Substitutions in a nanobody designed against an N6-adenine-specific methylase

The target was the N6-adenine-specific methylase of Jonquetella anthropi.

Target sequence: MKEMRPTTGKTLLALASILGPMSGRRFLDLFSGSGRVAETMRDRGADVVTVETVRSRAAAIQARLGNNSHLCLALDVRRALKWLSKHAQTFDVIFADPPYNAGWMETLPGILAGYPELLRDGGCVILEHQADESVHLEKTAWVQTDERRYGISCLTFLRRRGEGE

Starting nanobody, numbered sequentially rather than by an antibody scheme: DVQLVESGGGLVQAGGSLGLSCAASGTISVTFAAGWYRQAPGKQREMVATSFRNGWKYYADSAKGRFTISRDNAKNTVYLQMNSLKPEDTAVYYCNYDLFSAFFDFDFYWGQGTQVTVSS

This is the structural model for those sequences.
């Protein structure tokens, strides 16, 4: 079984500080794990969607967060994105904290670029990854707008090229 | 083994109203989402309105302010009230139920479709 690492306390505090109040905003957590990132964003006013492929973790997220400003998808990321697109869902922030060194920084930006409609105008994608992992943006419409390093962890911020055009 | 029965389509003049309903019967597991899609000739099927298990309701921009989705969970029925109809609302309307299976995937059920025609 693939081990899931929670976002560190420093990284979660930094993310919350960078994003600020979340009232009226929608937050998608693509590798939800324990659900603590999504829970923090909901506590700051967001509507949150959690995505978690491991059954026991998804069940725990649903039991703890319930249905109040929260919807849990017990699916892998590719199926979850397709489902969200089918239902015309949109988000201000799309967050992903996949397992480190599992190839997600090579593939995930391209996968997300196939669903541009999921991101609202002015929205961003935030990728948590190991600091020495390369984020592959080739042939995507993503532009890296910020990068924050916290020890071995990094948050990379993406926006659509031509945002607001 | 789920069966969907749609009703309420038809011909209406612009500015008019129609109410659609879709009743689900059979072995109904957890209804995760229930909603309405439409497809005009030569166009892709598009979401019109969706009601999620957590109470969220979502509408396409073309439907906001004119259409209202509602559910009766006891009857496993989803409704779409369509007001202020326009000729561009002409389409086949499909109900959709996304039932969450015990195997962590969705079983997707679609109605046969009901024609809505809005004349000018």
């Amino acid at each position: 079984m693939k081990e899931m690492r929670p976002t560190t306390g420093k990284t979660l505090l930094a993310l919350a500080s960078i994003l600020g109040p979340m009232s009226g905003r929608r937050f998608l957590d693509l590798f939800s794990g324990s659900g603590r990132v999504a829970e923090t964003m909901r506590d700051r006013g967001a509507d949150v969607v959690t995505v978690e492929t491991v059954r026991s973790r998804a069940a725990a997220i649903q039991a703890r967060l319930g249905n109040n400003s929260h919807l849990c998808l017990a699916l892998d990321v590719r199926r979850a994105l397709k489902w969200l697109s089918k239902h015309a869902q949109t988000f201000d922030v799309i967050f992903a904290d996949p397992p480190y060194n599992a190839g997600w920084m090579e593939t995930l930006p391209g996968i997300l670029a196939g669903y541009p409609e999921l991101l609202r105008d002015g929205g961003c994608v935030i990728l948590e990854h190991q600091a020495d992992e390369s984020v592959h943006l080739e042939k995507t419409a993503w532009v890296q707008t910020d990068e924050r390093r916290y020890g071995i962890s990094c948050l990379t911020f993406l926006r659509r090229r031509g945002e607001g055009e | 083994d789920v069966q969907l029965v749609e009703s309420g389509g038809g011909l209406v003049q612009a500015g008019g109203s129609l109410g659609l309903s879709c009743a689900a019967s059979g072995t109904i597991s957890v209804t995760f989402a229930a909603g309405w899609y439409r497809q005009a000739p030569g166009k892709q099927r598009e979401m019109v309105a969706t009601s999620f298990r957590n109470g969220w309701k979502y509408y396409a921009d073309s439907a906001k302010g004119r259409f209202t989705i509602s559910r009766d969970n006891a009857k496993n029925t989803v409704y779409l009230q369509m007001n202020s109809l326009k000729p561009e609302d002409t389409a086949v309307y499909y109900c959709n139920y996304d039932l969450f299976s015990a195997f962590f995937d969705f079983d997707f059920y679609w109605g046969q479709g009901t024609q809505v025609t809005v004349s000018s």

Every structure and effect described here came from computational prediction of the interface, and none was measured.

Candidate 1 combined G55A and Y58Q in CDR2 and underperformed the starting design in silico by a wide margin. Binder G55 had made no consistent contact with the target, whereas the ring of Y58 had rested against target Q89. The variant could not be placed reliably on the target, so its contacts were unknown, and the loss could not be assigned to either substitution from this result alone. The starting design remained the running best.

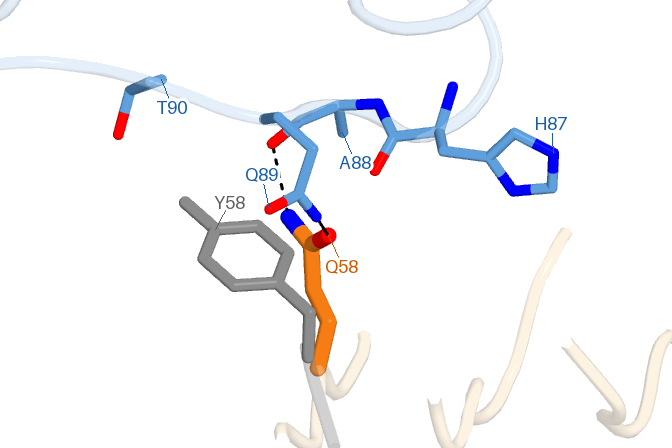
The Y58Q site with target H87, A88, Q89 and T90, showing, as in all close-ups, the old side chain in gray, the new one in orange and target residues in blue. In every panel, a dashed line is a polar contact in that particular model; the text counts only contacts that most of the models share.

Candidate 2, carrying W56F in CDR2, greatly underperformed the running best. Binder W56 had lain across target D47, V49, S69, H70 and L71, a surface formed mostly by strands. With phenylalanine, no dependable binding arrangement emerged. An aromatic ring alone appeared insufficient, perhaps because the broader indole was needed to cover this patch.

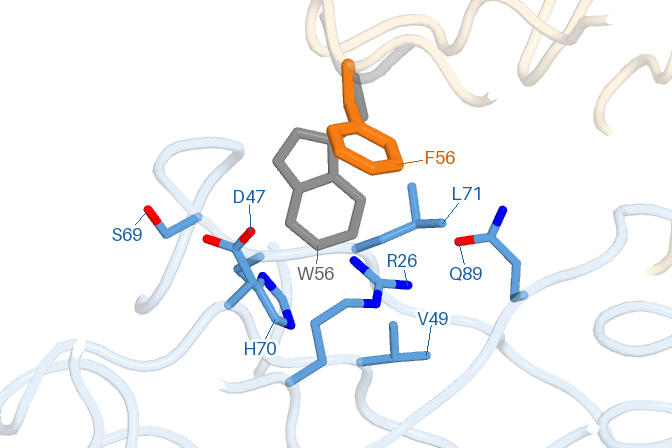
W56F superimposed on the earlier design's pose, with target R26, D47, V49, S69, H70, L71 and Q89.

The CDR1 substitution A33P gave candidate 3, which also fell far below the running best. Binder A33 had only grazed target W83 and H87, yet the proline variant had no well-defined position on the target. So slight a contact did not readily explain the result. Proline restricts the backbone and lacks an amide hydrogen, so it may have distorted the segment that presented binder F32.

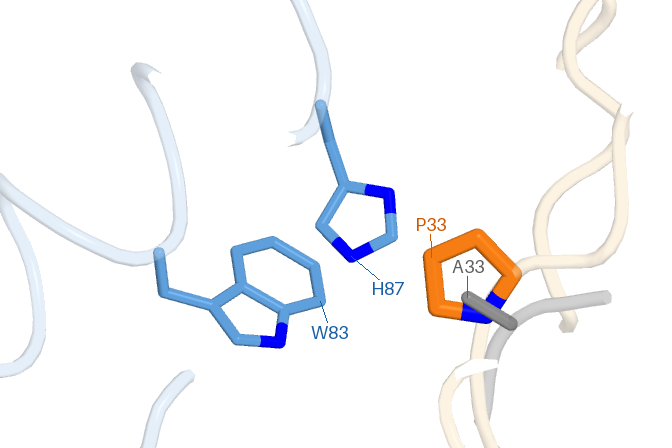
A33P beside target W83 and H87.

Candidate 4 introduced D98T in CDR3 and underperformed heavily in silico. Binder D98 had formed hydrogen bonds to target W83 and H87 and a salt bridge with target K86, all on one helix. The threonine variant yielded no trustworthy complex. Being neutral and branched, threonine probably could not replace a carboxylate that both accepted hydrogen bonds and balanced the lysine's charge.

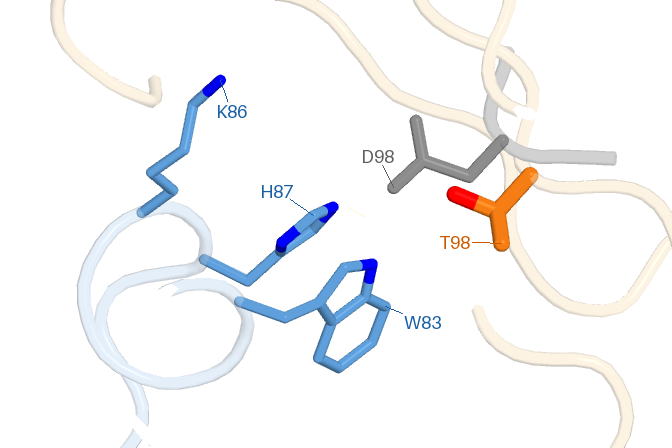
D98T with target W83, K86 and H87.

In candidate 5, G55A was paired with D105E in CDR3, and the design fared far worse than the running best. Binder D105 had formed a salt bridge with target R79, while G55 had no regular partner. Glutamate kept the charge on a longer side chain, but the model was too uncertain to show whether the bridge survived. G55A, shared with candidate 1, came under suspicion, although a cost from D105E could not be excluded.

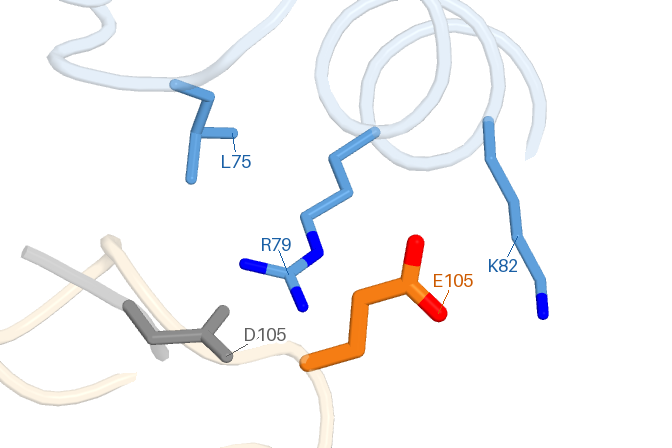
D105E overlaid on the earlier design's pose, near target L75, R79 and K82.

Candidate 6, with D98N and F104W in CDR3, underperformed by a large margin. Binder F104 had contacted target R55 and A74, and D98 had engaged the helix bearing target K86. No reliable arrangement was found for the variant. Asparagine resembles aspartate in shape but cannot form a salt bridge, and tryptophan may have been too bulky for its site. Either change could have been responsible.

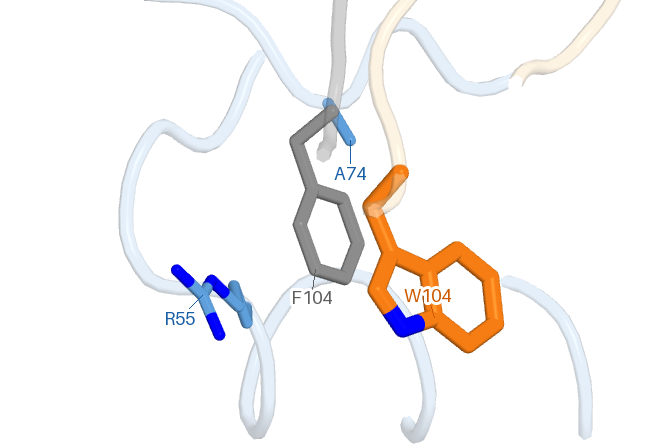
F104W placed on the earlier design's pose, with target R55 and A74.

Candidate 7 carried Y58Q alone and outperformed the running best in silico. Where tyrosine had simply leaned on target Q89, binder Q58 formed hydrogen bonds to that residue and to the backbone of target H87. A flexible amide seemed better suited to the polar groups at the end of this helix. Elsewhere, binder N54 gained packing against target H70, as did binder D105 against target R79. Binder Y37 lost its hydrogen bond to the target K86 backbone, and binder M47 and F52 lost contact with target A88 and Q89, respectively.

Y58Q was carried forward. Its success pointed to G55A as the harmful part of candidate 1, possibly because the CDR2 turn needed a backbone conformation that glycine adopts most easily.

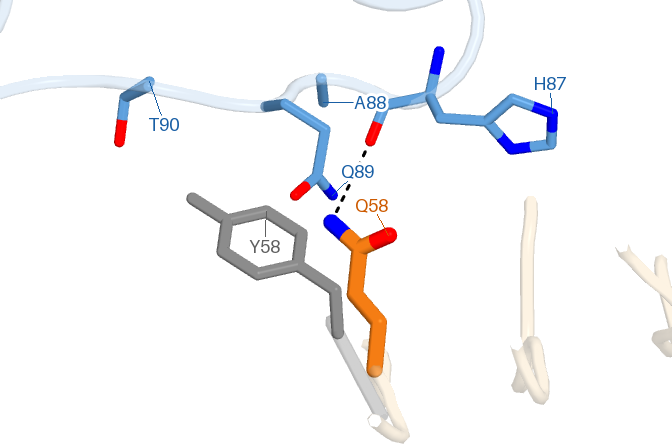
Y58Q with target H87, A88, Q89 and T90.

Candidate 8 added D98N and F100Y in CDR3 and greatly underperformed the new running best. Binder F100 had touched target A74, and D98 had retained its bonds to target W83, K86 and H87. The variant's contacts could not be established. Removal of the negative charge was again a plausible cause, though its effect was not separated from that of the added tyrosine hydroxyl.

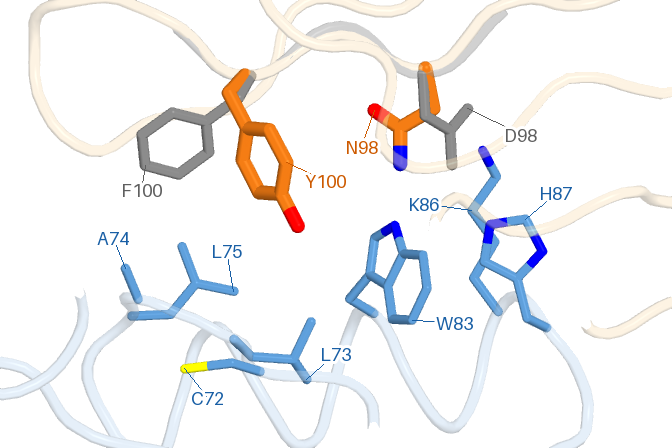
F100Y and D98N superimposed on the earlier design's pose, with target C72, L73, A74, L75, W83, K86 and H87.

The CDR2 substitutions F52S and N54H made up candidate 9, which trailed the running best by a long way. Binder F52 had packed against target W83 and H87. Binder N54 had fitted against target N67, H70 and L71, with a hydrogen bond to the H70 backbone. The prediction did not settle on a complex for the variant. Serine would have removed an aromatic surface, and histidine might have disturbed the backbone bond, but their shares in the loss were unknown.

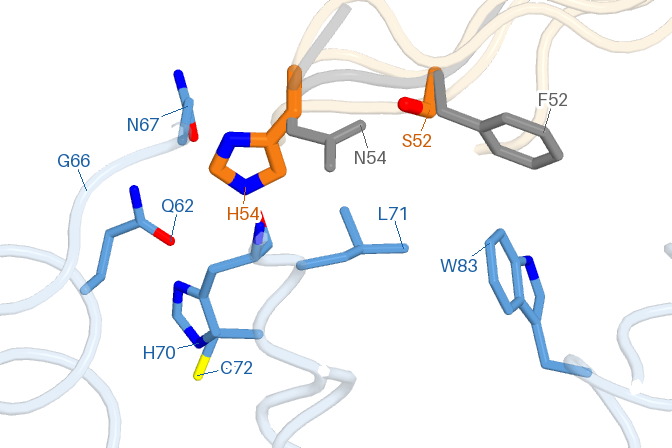
N54H and F52S overlaid on the earlier design's pose, with target Q62, G66, N67, H70, L71, C72 and W83.

Candidate 10 contained only N54A and strongly underperformed in silico. It too lacked a credible placement on the target. A methyl side chain could neither form hydrogen bonds nor fill as much space beside target N67, H70 and L71. This single substitution showed that binder N54 mattered to the prediction in its own right, probably through both its fit and its bond to the target backbone.

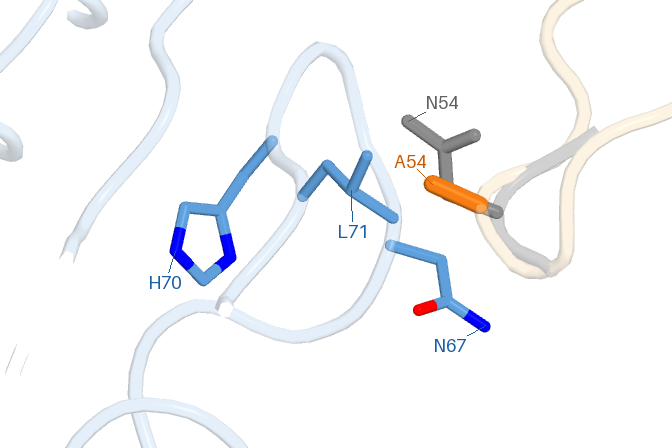
N54A placed on the earlier design's pose, beside target N67, H70 and L71.

With D98Q and F106H in CDR3, candidate 11 came out far behind the running best. Binder F106 had covered the hydrophobic side chains of target L75 and W83, the latter also a hydrogen-bond partner of binder D98. The new interface could not be modelled with confidence. Glutamine removed the charge facing target K86, and histidine brought polarity to a nonpolar contact, so both were plausible liabilities.

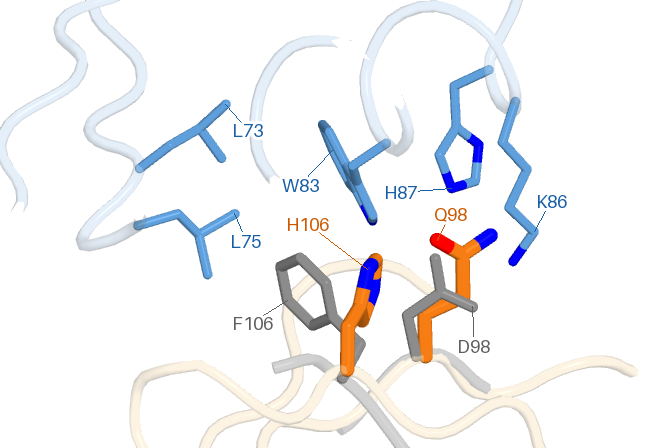
D98Q and F106H superimposed on the earlier design's pose, with target L73, L75, W83, K86 and H87.

Candidate 12 combined F32V in CDR1 with L99V in CDR3 and outperformed the running best in silico. Binder F32 had reached target L71, L73 and W83, whereas the smaller V32 touched only W83. Neither leucine nor valine at binder position 99 made a persistent target contact. New packing appeared between binder A33 and target W83, binder R53 and target Q62, and binder F100 and target L73, while binder F108 lost contact with target K86. The smaller side chains may have let neighboring loops settle against the target, but neither substitution could be credited alone. Both were carried forward.

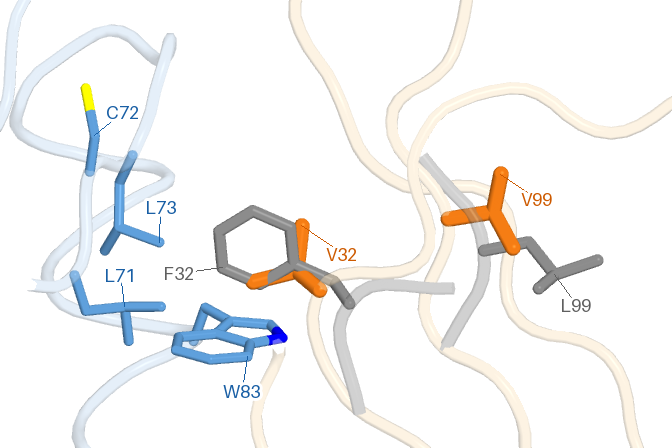
F32V and L99V with target L71, C72, L73 and W83.

Candidate 13 joined the reversion V32F to F106H and underperformed the running best severely. The restored binder F32 contacted only target W83, as valine had. Binder H106 kept the packing against target L75 and W83 and added a hydrogen bond to W83. Binder A33 and R53 lost their recently acquired contacts, and the backbone partner of binder Q58 shifted from target H87 to A88. Binder F52 and W56 gained contact with target Q89 and H70, respectively. An added hydrogen bond therefore did not ensure a better design. The cost of burying polar histidine, or the renewed bulk at position 32, may have outweighed it.

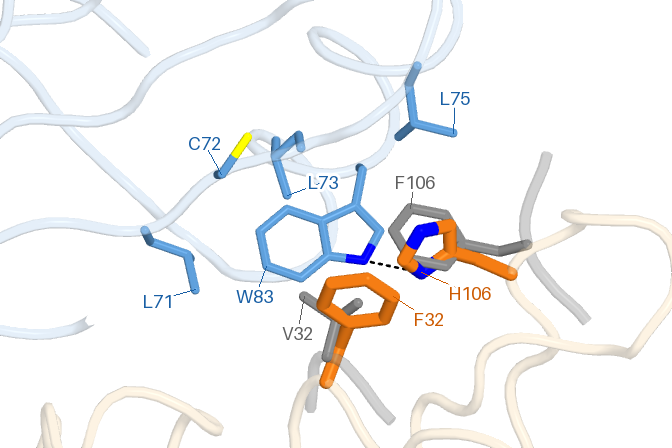
F106H and V32F with target L71, C72, L73, L75 and W83.

Candidate 14, bearing V32I and F106L, outperformed the running best in silico. Binder I32 reached target L71 and L73 as well as W83, recovering the span of the original phenylalanine with a smaller, branched side chain. Binder L106 preserved the contacts with target L75 and W83, suggesting that a nonpolar side chain could serve there without a ring. Packing by binder A33, F100 and D105 against target W83, L73 and R79, respectively, was lost. The aliphatic pair may have fitted this hydrophobic surface more closely, although the individual contributions were unresolved. Both substitutions entered the running best.

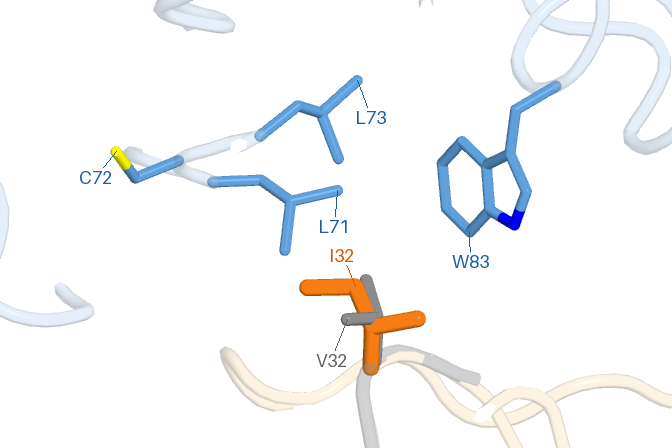
V32I beside target L71, C72, L73 and W83.

Candidate 15 introduced D98F and F100Y and underperformed by a wide margin. Binder F98 lay against target W83 but made neither the aspartate's hydrogen bonds nor its salt bridge. At binder position 100, contact moved from target L75 to A74. Binder I32 lost target L71 and L73, and binder Q58 lost its bond to the target H87 backbone. New contacts from binder A33 to target W83, and from binder Y37 and T50 to target H87, evidently did not compensate. The result was consistent with a need for aspartate at position 98, though F100Y was never examined alone.

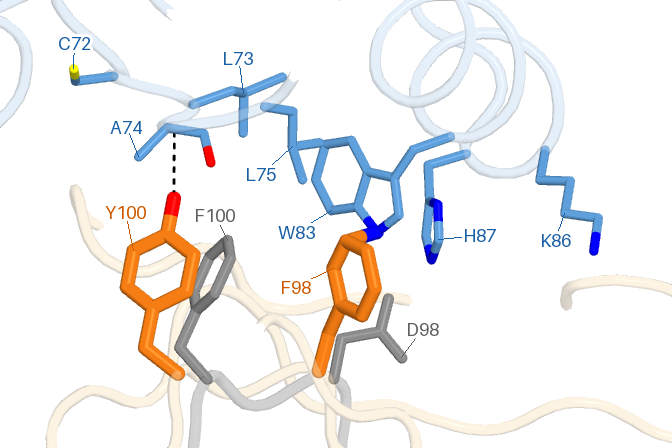
D98F and F100Y with target C72, L73, A74, L75, W83, K86 and H87.

The best design overall was candidate 14, which differed from the start by F32I, Y58Q, L99V and F106L. It far outperformed the starting nanobody in silico, and its interface was predicted with confidence.

Final sequence: DVQLVESGGGLVQAGGSLGLSCAASGTISVTIAAGWYRQAPGKQREMVATSFRNGWKQYADSAKGRFTISRDNAKNTVYLQMNSLKPEDTAVYYCNYDVFSAFFDLDFYWGQGTQVTVSS

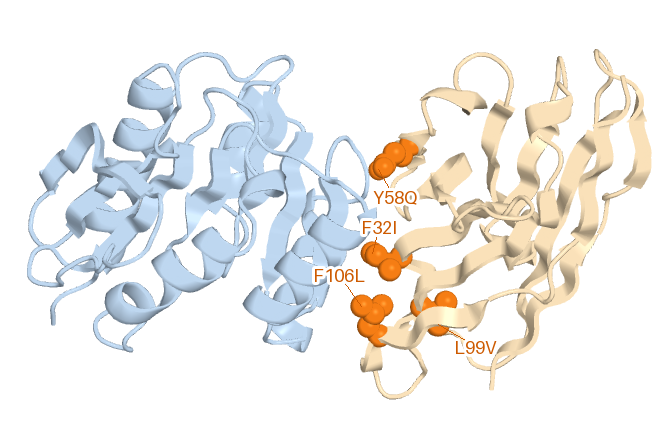
The whole final complex, with the target in pale blue, the binder in pale orange and side chains that differ from the start as orange spheres.

Taken together, the predictions favored a binder that covered target L71, L73, L75 and W83 with nonpolar side chains. In the best design, aliphatic I32 and L106 shared this task with aromatic F52, F100 and F108, while the large ring of W56 extended over target D47, V49 and S69. The favored polar groups on the binder were a carboxylate at 98 facing target W83, K86 and H87, an asparagine at 54 for the target H70 backbone, and a glutamine at 58 for target Q89 and the H87 backbone. Binder R53 also met target Q62, and binder F103 and F104 met target R55, though the value of these contacts was not isolated.

The predictions disfavored shrinking binder W56 or N54, placing proline at 33 and, by inference, replacing G55. Every candidate that gave up D98 or put histidine at 106 also fared far worse, although among these only D98T was tested alone.